A nanobody against the thiosulfate sulfurtransferase GlpE

This site on the thiosulfate sulfurtransferase GlpE posed a problem of mixed chemistry: a binder had to cover small nonpolar residues and aromatic rings while accommodating backbone polar groups and acidic side chains. All structures and binding outcomes described here were computed, not measured.

The target sequence was: MKTPHDLVLAAKQTVLEIPIDKAPAVIAQNDVLIDVREAEEFQSGHLPGAIHMSRGMLEFKLAANPQYQSRDLKITLYCKTSGRAALCAQSLKEMGYSHVSSIAGGFDAWQAAGFHVEKPVAPSFD

The starting nanobody was: EVQLVESGGGVVQPGGSLRLSCVASRIDISYSLMAWYRQTPGNQRDWLATILGSIHLYYADSVKGRFTVSRDNAKNTVYLQMNSLRPEDTALYYCRDVNRNYWGQGTLVTVSS

The predicted pose of the binder on its target:
């Protein structure tokens, strides 16, 4: 019987996790940086250049957009810490994406390092 | 319109130096993750250097020790100082605002005798 922690540990053994001190260089080298957290987490602040595809939608959003269908695409994922992103990275490797990494410690590590955090510009509907 | 404009490219002999500039208009790049790349014909764009803030600097192994990235936020500008240039450094050089995924048009550097 496996717990979520067991699944995350297994995923981390097969996916490339990037230390936070190297993350800015990796982000600049990637084709896409994906925030797999929930929408409200993304709206409260995200890494520079990140686009939002929640964990529950990631595989489907990649498949639906021709821009992201090439399996040579260099994808970097992150979540709040590390678990969701590791599971996502494993799932994308099963889909045949050969250049998938995740950021160790995720958003929290980025903030703790003192790096700049962006917020999306909210549309005005009033 | 938001623009990133590279300049400072040109023809230089091997061993020479050039300083490239990337000036942003209509956006403030002071907090942006900024990066430099180069591209030769028939090849993918290669990452060279990244700057976040003023002190977080990252370099590709192929240019480490020869190239220096810097920024002047008062001029809304990022620089690439290129020293000890080699013929293999001949390329079209681009800057990018990684936060916004916006690219400049490029500046050509030719290293030949």
């Amino acid at each position: 019987m496996k717990t979520p922690h067991d699944l995350v540990l297994a995923a981390k053994q097969t996916v490339l996790e990037i230390p936070i001190d190297k993350a800015p260089a990796v982000i600049a080298q990637n084709d896409v940086l994906i925030d797999v957290r929930e929408a409200e987490e993304f709206q409260s602040g995200h890494l520079p250049g990140a686009i939002h595809m929640s964990r529950g939608m990631l595989e489907f959003k990649l498949a639906a957009n021709p821009q992201y269908q090439s399996r040579d695409l260099k994808i970097t994922l992150y979540c709040k810490t590390s678990g969701r992103a590791a599971l996502c990275a494993q799932s994308l490797k099963e889909m045949g994406y050969s250049h998938v990494s995740s950021i160790a410690g995720g958003f929290d590590a980025w903030q703790a390092a003192g790096f700049h955090v962006e917020k999306p510009v909210a549309p005005s509907f009033d | 319109e938001v623009q990133l404009v590279e300049s400072g490219g040109g023809v230089v002999q091997p061993g020479g130096s050039l300083r490239l500039s990337c000036v942003a208009s209509r956006i403030d790049i002071s907090y942006s993750l900024m990066a430099w790349y180069r591209q030769t014909p028939g090849n993918q764009r290669d990452w060279l250097a990244t700057i976040l803030g003023s002190i977080h600097l990252y370099y590709a192994d192929s240019v480490k020790g020869r190239f220096t990235v810097s920024r002047d936020n008062a001029k809304n500008t990022v620089y690439l100082q290129m020293n000890s240039l080699r013929p293999e450094d001949t390329a079209l050089y681009y800057c990018r605002d990684v936060n916004r995924n916006y690219w400049g048009q490029g500046t050509l550097v030719t290293v030949s005798s």

Residues were numbered sequentially along each chain, not by an antibody scheme. In the starting model, binder Leu33, Trp47, Thr50, Leu52, Tyr58 and Val98 covered a helical stretch bearing target Pro24, Ala25, Ala28 and Gln29. Binder Tyr37 and Arg96 hydrogen-bonded to the backbone of target Ala28, while binder Tyr31, His56 and Asn99 reached neighboring loops. Each mutant of the nanobody was made from the running best and compared with it.

The mutant p.Tyr31Arg + p.Ile55Val ranked higher and became the running best. In CDR1, arginine lay against target His116 as tyrosine had, and binder position 55 in CDR2 had no persistent contact before or after. The contacts did not explain the gain, and neither mutation could be credited alone.

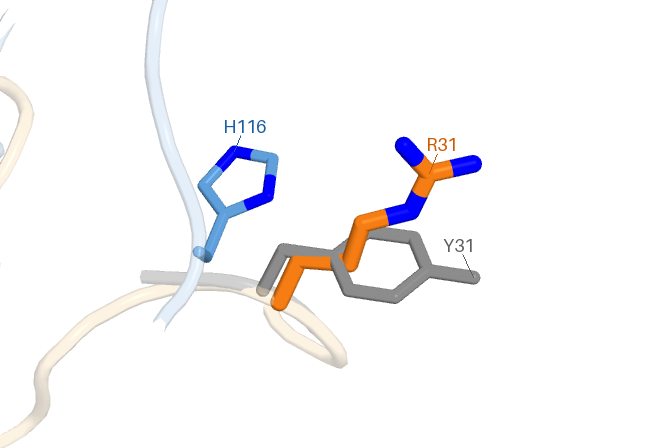
The mutation p.Tyr31Arg beside target His116, with the old side chain gray, the new one orange and the target blue. Each close-up shows one of several predicted models, with close polar atoms joined by dashes; a bond that most other predictions lack is treated as absent in the text.

In CDR2, p.His56Met was strongly disfavored by the calculation. Histidine had rested on target Phe115, whereas the mutant could not be placed reliably. A flexible thioether may have been a poor substitute for a flat, polar ring.

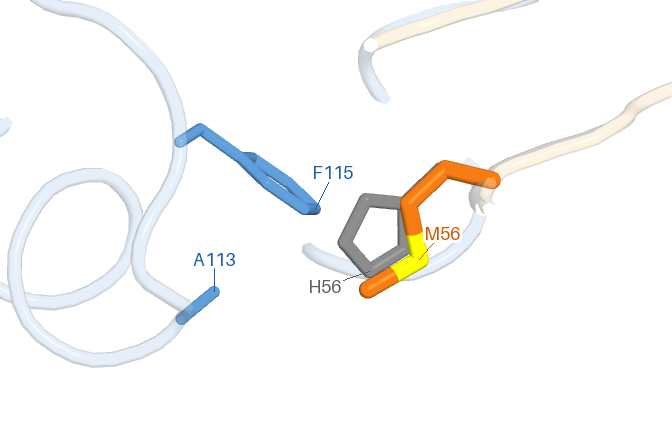
The mutation p.His56Met overlaid on the earlier pose, with target Ala113 and Phe115.

The predicted effect of p.Leu52Lys was strongly negative. This CDR2 leucine had bridged target Pro24, Trp110 and Phe115, and no dependable complex emerged with lysine. Burying a charge in that nonpolar patch was probably costly.

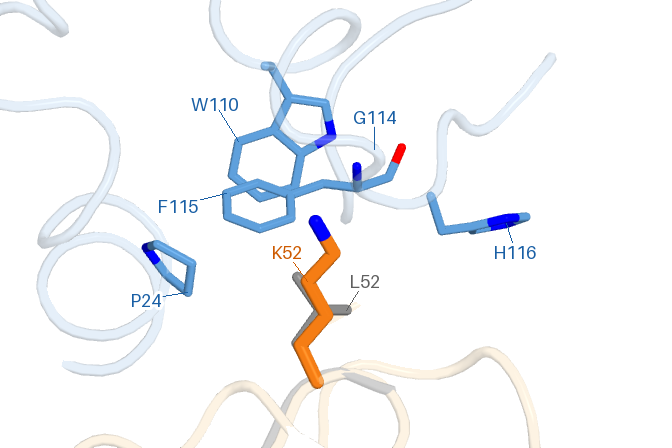
The mutation p.Leu52Lys overlaid on the earlier pose, with target Pro24, Trp110, Phe115 and His116.

The mutant p.Thr50Ile ranked far lower. Threonine in CDR2 had sat against target Ala28, and its replacement left the binding mode uncertain. Isoleucine exchanged a hydroxyl for an ethyl group, suggesting limited room or a need for that hydroxyl.

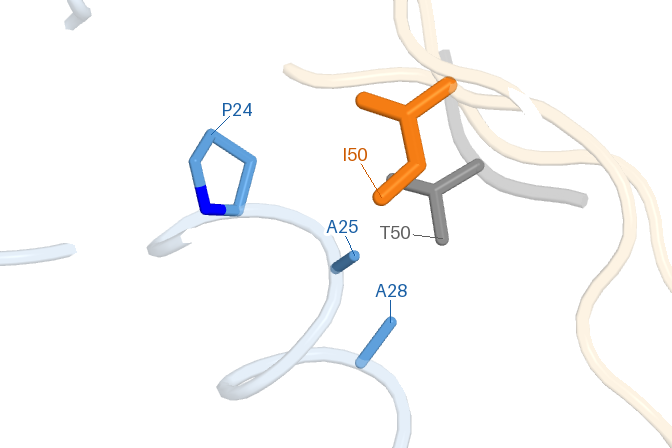
The mutation p.Thr50Ile with target Pro24, Ala25 and Ala28.

In CDR1, p.Leu33Ser was expected to reduce affinity greatly. Leucine had covered target Pro24, but serine gave no convincing arrangement. A short, polar side chain presumably could not shield the proline ring.

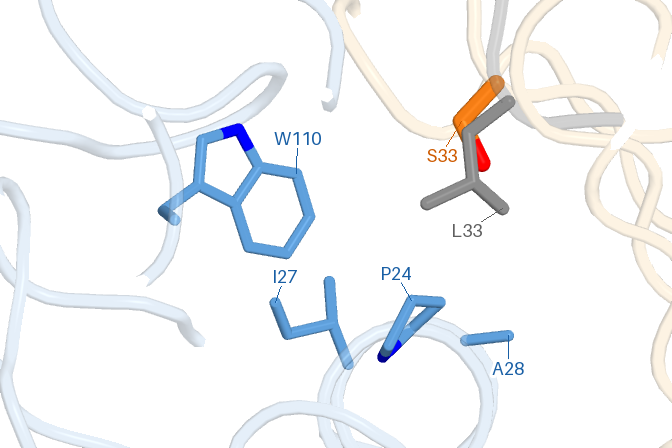
The mutation p.Leu33Ser with target Pro24, Ile27, Ala28 and Trp110.

The pair p.Thr50Asp + p.Asn99Lys was predicted to be very harmful. Binder Thr50 had contacted target Ala28, while Asn99 in CDR3 had touched target Pro48 and hydrogen-bonded to target Glu118. No trustworthy complex remained. A carboxylate facing alanine was a plausible cause, although the two effects were not separated.

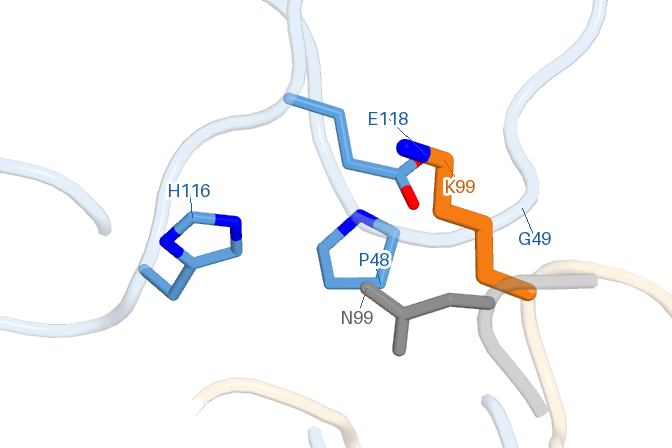
The mutation p.Asn99Lys overlaid on the earlier pose, with target Pro48, Gly49, His116 and Glu118.

The mutation p.Asn99Asp was predicted to be harmless, but brought no gain and was not kept. Aspartate retained target Pro48 and lost target Glu118, as might be expected between like charges, while binder Val98 picked up target Ile27. The hydrogen bond thus seemed dispensable or compensated.

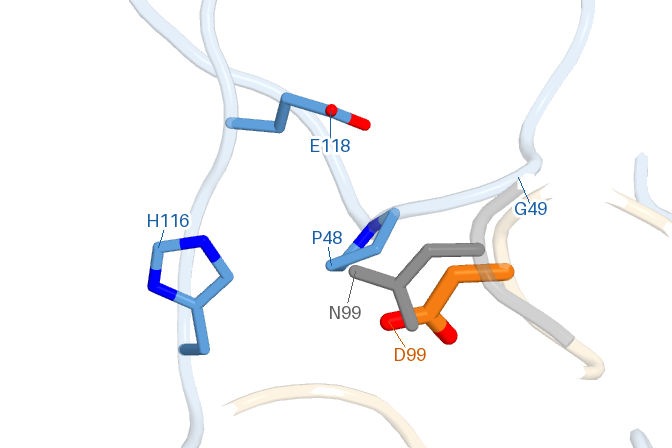
The mutation p.Asn99Asp with target Pro48, Gly49, His116 and Glu118.

The calculation heavily disfavored p.His56Leu. With the histidine against target Phe115 replaced, the nanobody had no well-defined placement. Together with the methionine result, this suggested that hydrophobicity alone was insufficient here.

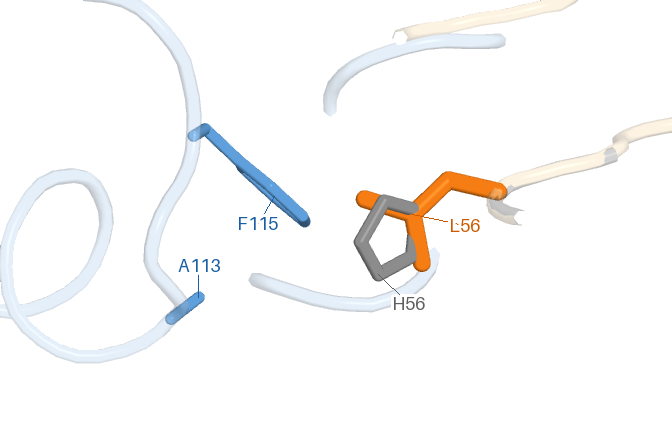
The mutation p.His56Leu overlaid on the earlier pose, with target Ala113 and Phe115.

For p.Thr50Gln, the predicted effect was large and negative. The threonine contact with target Ala28 gave way to an unresolved binding mode. Since polar and nonpolar replacements had both fared badly, size or shape appeared to matter.

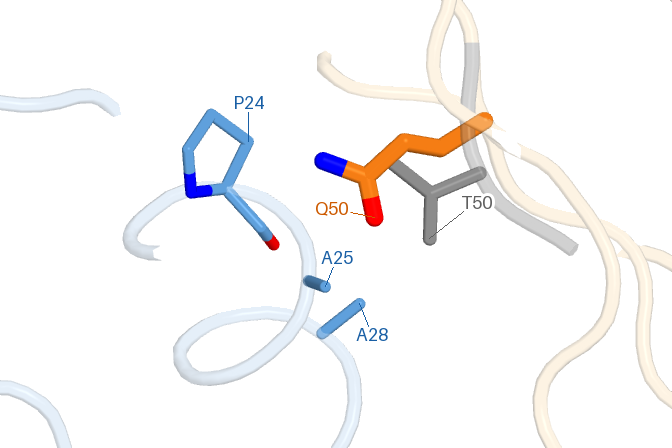
The mutation p.Thr50Gln with target Pro24, Ala25 and Ala28.

The mutant p.Leu52Thr + p.Asn99Tyr ranked about level with the running best and was not adopted. Threonine kept target Pro24 but lost target Trp110 and Phe115, and tyrosine kept target Pro48 but lost target Glu118. Binder Arg31 also left target His116. New contacts from binder Leu33 and Val98 to target Ile27 may have offset these losses.

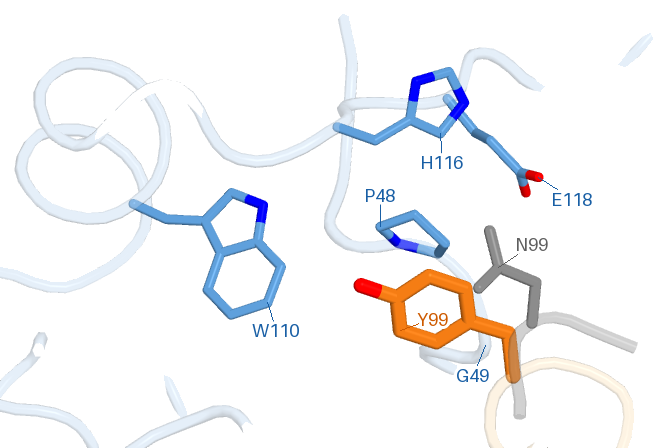
The mutation p.Asn99Tyr with target Pro48, Gly49, Trp110, His116 and Glu118.

The mutation p.Arg31Pro was expected to reduce affinity. Proline only grazed target His116, where arginine had lain, and binder Asn99 lost its packing against target Glu118, although binder Val98 gained target Ile27. Proline may have lacked reach or distorted CDR1.

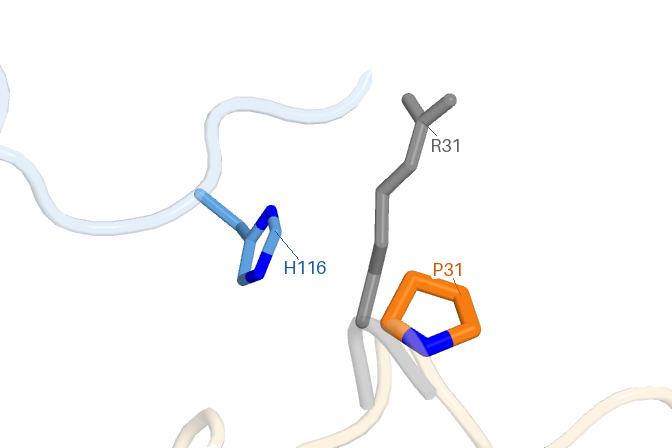
The mutation p.Arg31Pro with target His116.

In CDR3, p.Arg96Val ranked much lower. Arginine had hydrogen-bonded to the backbone of target Ala28, and valine yielded no credible complex. The loss of length, charge or hydrogen bonding could each have contributed.

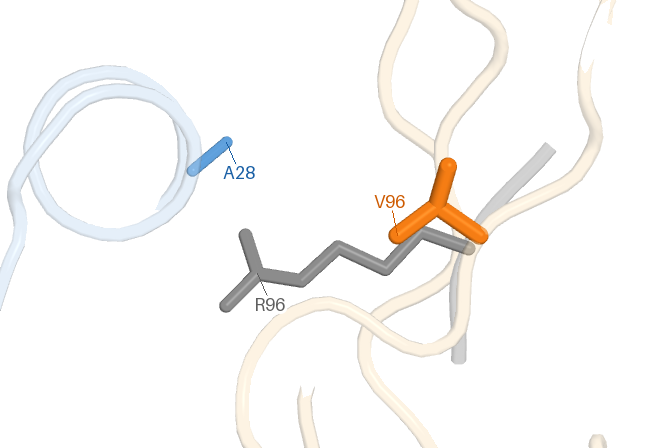
The mutation p.Arg96Val with target Ala28.

The combination p.Tyr58Phe + p.Arg96Tyr was sharply disfavored by the calculation. It removed the hydroxyl of binder Tyr58 and the guanidinium of binder Arg96, which had bonded to the target backbone at Asp21 and Ala28, respectively. The resulting placement was unreliable. Given the valine result, losing arginine might have sufficed.

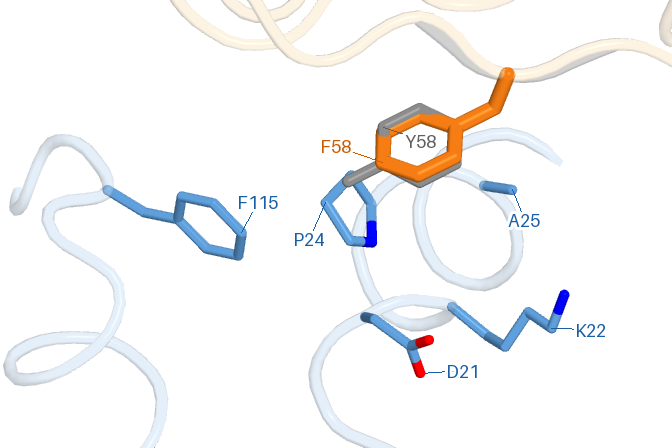
The mutation p.Tyr58Phe overlaid on the earlier pose, with target Asp21, Pro24, Ala25 and Phe115.

The predicted effect of p.Arg31Asn + p.Leu33Ile was negative. Asparagine still met target His116, but isoleucine only brushed target Pro24, Ile27 and Trp110, and binder Asn99 lost its packing against target Glu118. Branching nearer the backbone may have spoiled the fit that leucine had made with the proline, though this mutation was not isolated.

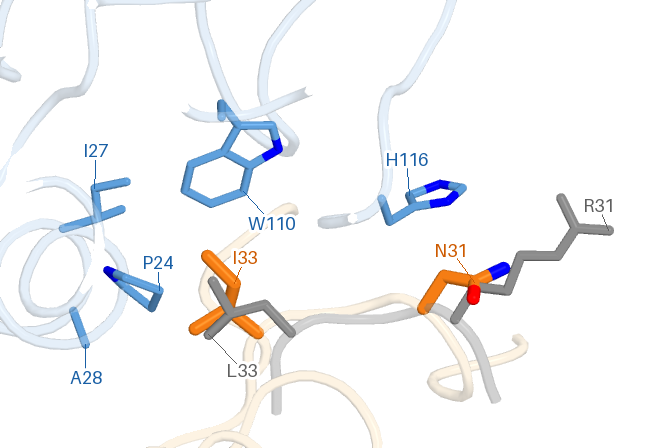
The mutations p.Arg31Asn + p.Leu33Ile with target Pro24, Ile27, Ala28, Trp110 and His116.

The mutant p.Leu33Gln + p.Tyr58His was predicted to be harmful. Glutamine stayed against target Pro24 and added a hydrogen bond to its backbone. Histidine kept the bond to target Asp21 and the contact with target Ala25 but lost the proline, and binder Asn99 parted from target Glu118. The extra hydrogen bond apparently did not repay these losses.

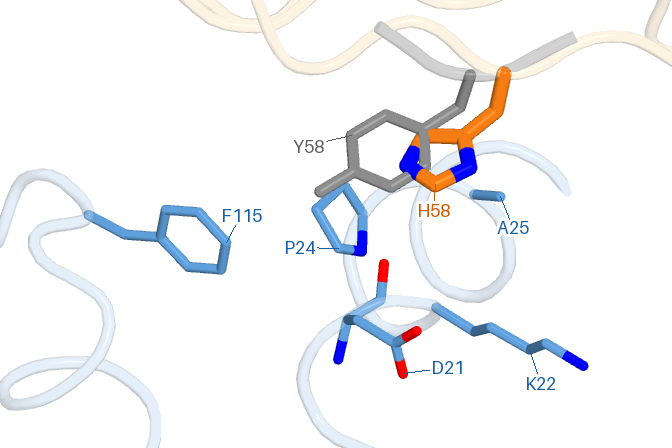
The mutation p.Tyr58His with target Asp21, Pro24, Ala25 and Phe115.

The pair p.Leu52Val + p.Asn99Leu ranked far lower. Valine held target Pro24 and Phe115 but lost target Trp110, leucine held target Pro48 but lost target Glu118, and binder Val98 gained target Ile27. Similar losses had been tolerated with threonine and tyrosine at these positions, so the contacts did not account for the drop.

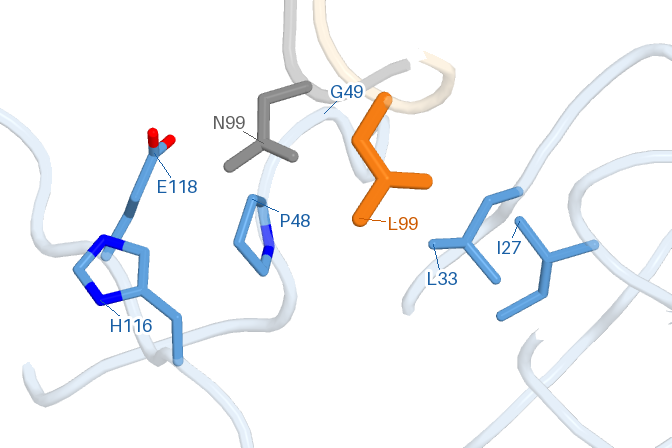
The mutation p.Asn99Leu with target Ile27, Pro48, Gly49, His116 and Glu118.

A large reduction in affinity was expected from p.Leu33Phe + p.Thr50His. The original side chains had met target Pro24 and Ala28, respectively, and the mutant found no clear orientation. Two bulkier rings may have crowded the helix.

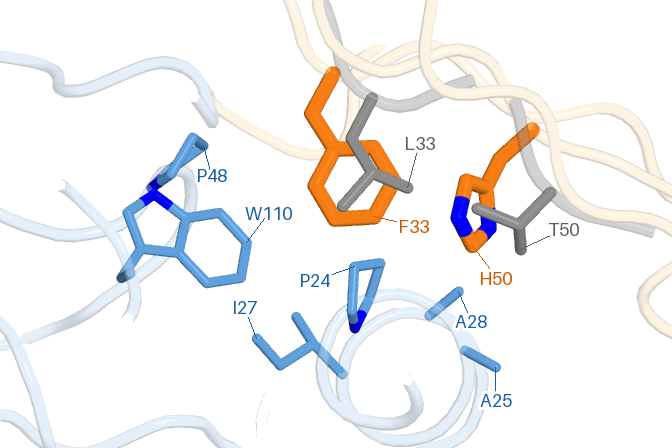
The mutations p.Leu33Phe + p.Thr50His with target Pro24, Ala25, Ile27, Ala28, Pro48 and Trp110.

The calculation favored p.Arg31Leu + p.Ser32His, and both mutations were carried forward. Leucine took over the contact with target His116, while histidine, like serine, made no lasting contact. Elsewhere, binder Arg100 formed a salt bridge with target Glu118. The benefit may therefore have been indirect, and could not be assigned to either mutation.

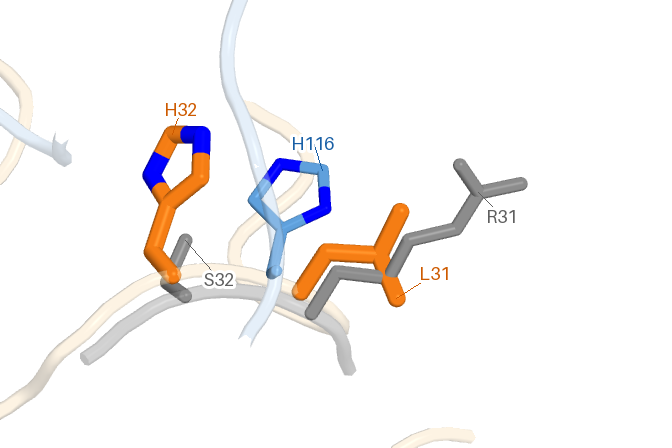
The mutations p.Arg31Leu + p.Ser32His with target His116.

The mutation p.Ala35Val was predicted to be helpful and was kept. Alanine in CDR1 had scarcely reached target Ala28, whereas valine settled against it, probably filling a small gap. The hydrogen bonds from binder Arg96 to target Ala28 and from binder Asn99 to target Glu118 disappeared, suggesting that closer nonpolar packing outweighed them.

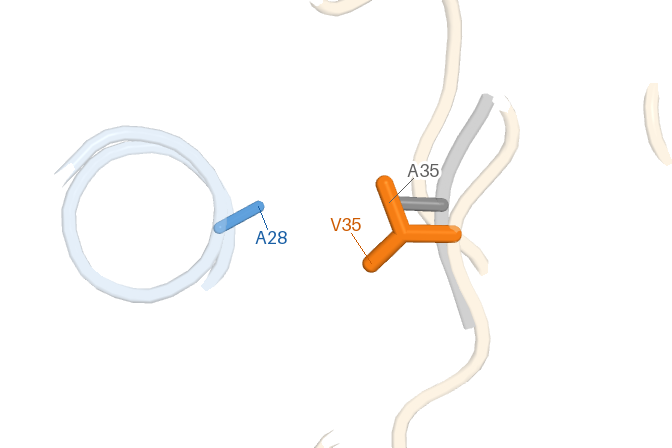
The mutation p.Ala35Val with target Ala28.

The best design overall carried p.Tyr31Leu + p.Ser32His + p.Ala35Val + p.Ile55Val. It ranked far higher than the start, and its interface was predicted with confidence.

Its sequence was: EVQLVESGGGVVQPGGSLRLSCVASRIDISLHLMVWYRQTPGNQRDWLATILGSVHLYYADSVKGRFTVSRDNAKNTVYLQMNSLRPEDTALYYCRDVNRNYWGQGTLVTVSS

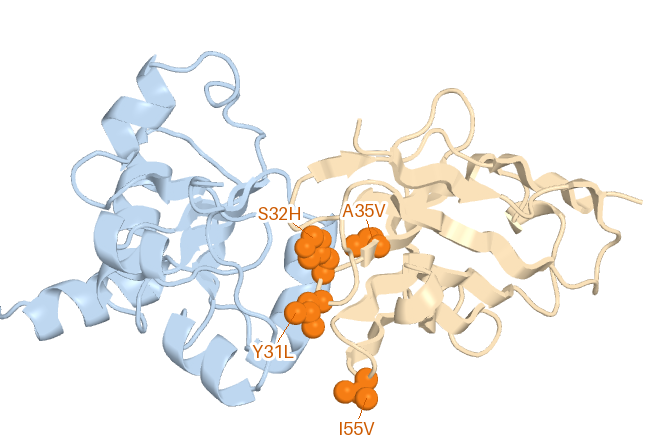
The final complex, with the target pale blue, the binder pale orange and side chains differing from the start as orange spheres.

The predictions favored a close, largely nonpolar fit around target Pro24 and Ala28, supplied by binder Leu33, Val35 and a compact Thr50, alongside Tyr37, Trp47 and Tyr58. Toward target Trp110 and Phe115, they favored binder His56 and an uncharged residue at position 52, where leucine served and threonine was tolerated in one combination. Binder Arg96 appeared worth retaining, although its hydrogen bond was absent from the final model. At the loops, the preferred design placed binder Leu31 on target His116 and binder Arg100 against target Glu118, while binder position 99 accepted some variation as it covered target Pro48. Within the binder, the predictions argued against proline at 31, serine at 33, added bulk at 50, lysine at 52, methionine or leucine at 56, and valine at 96.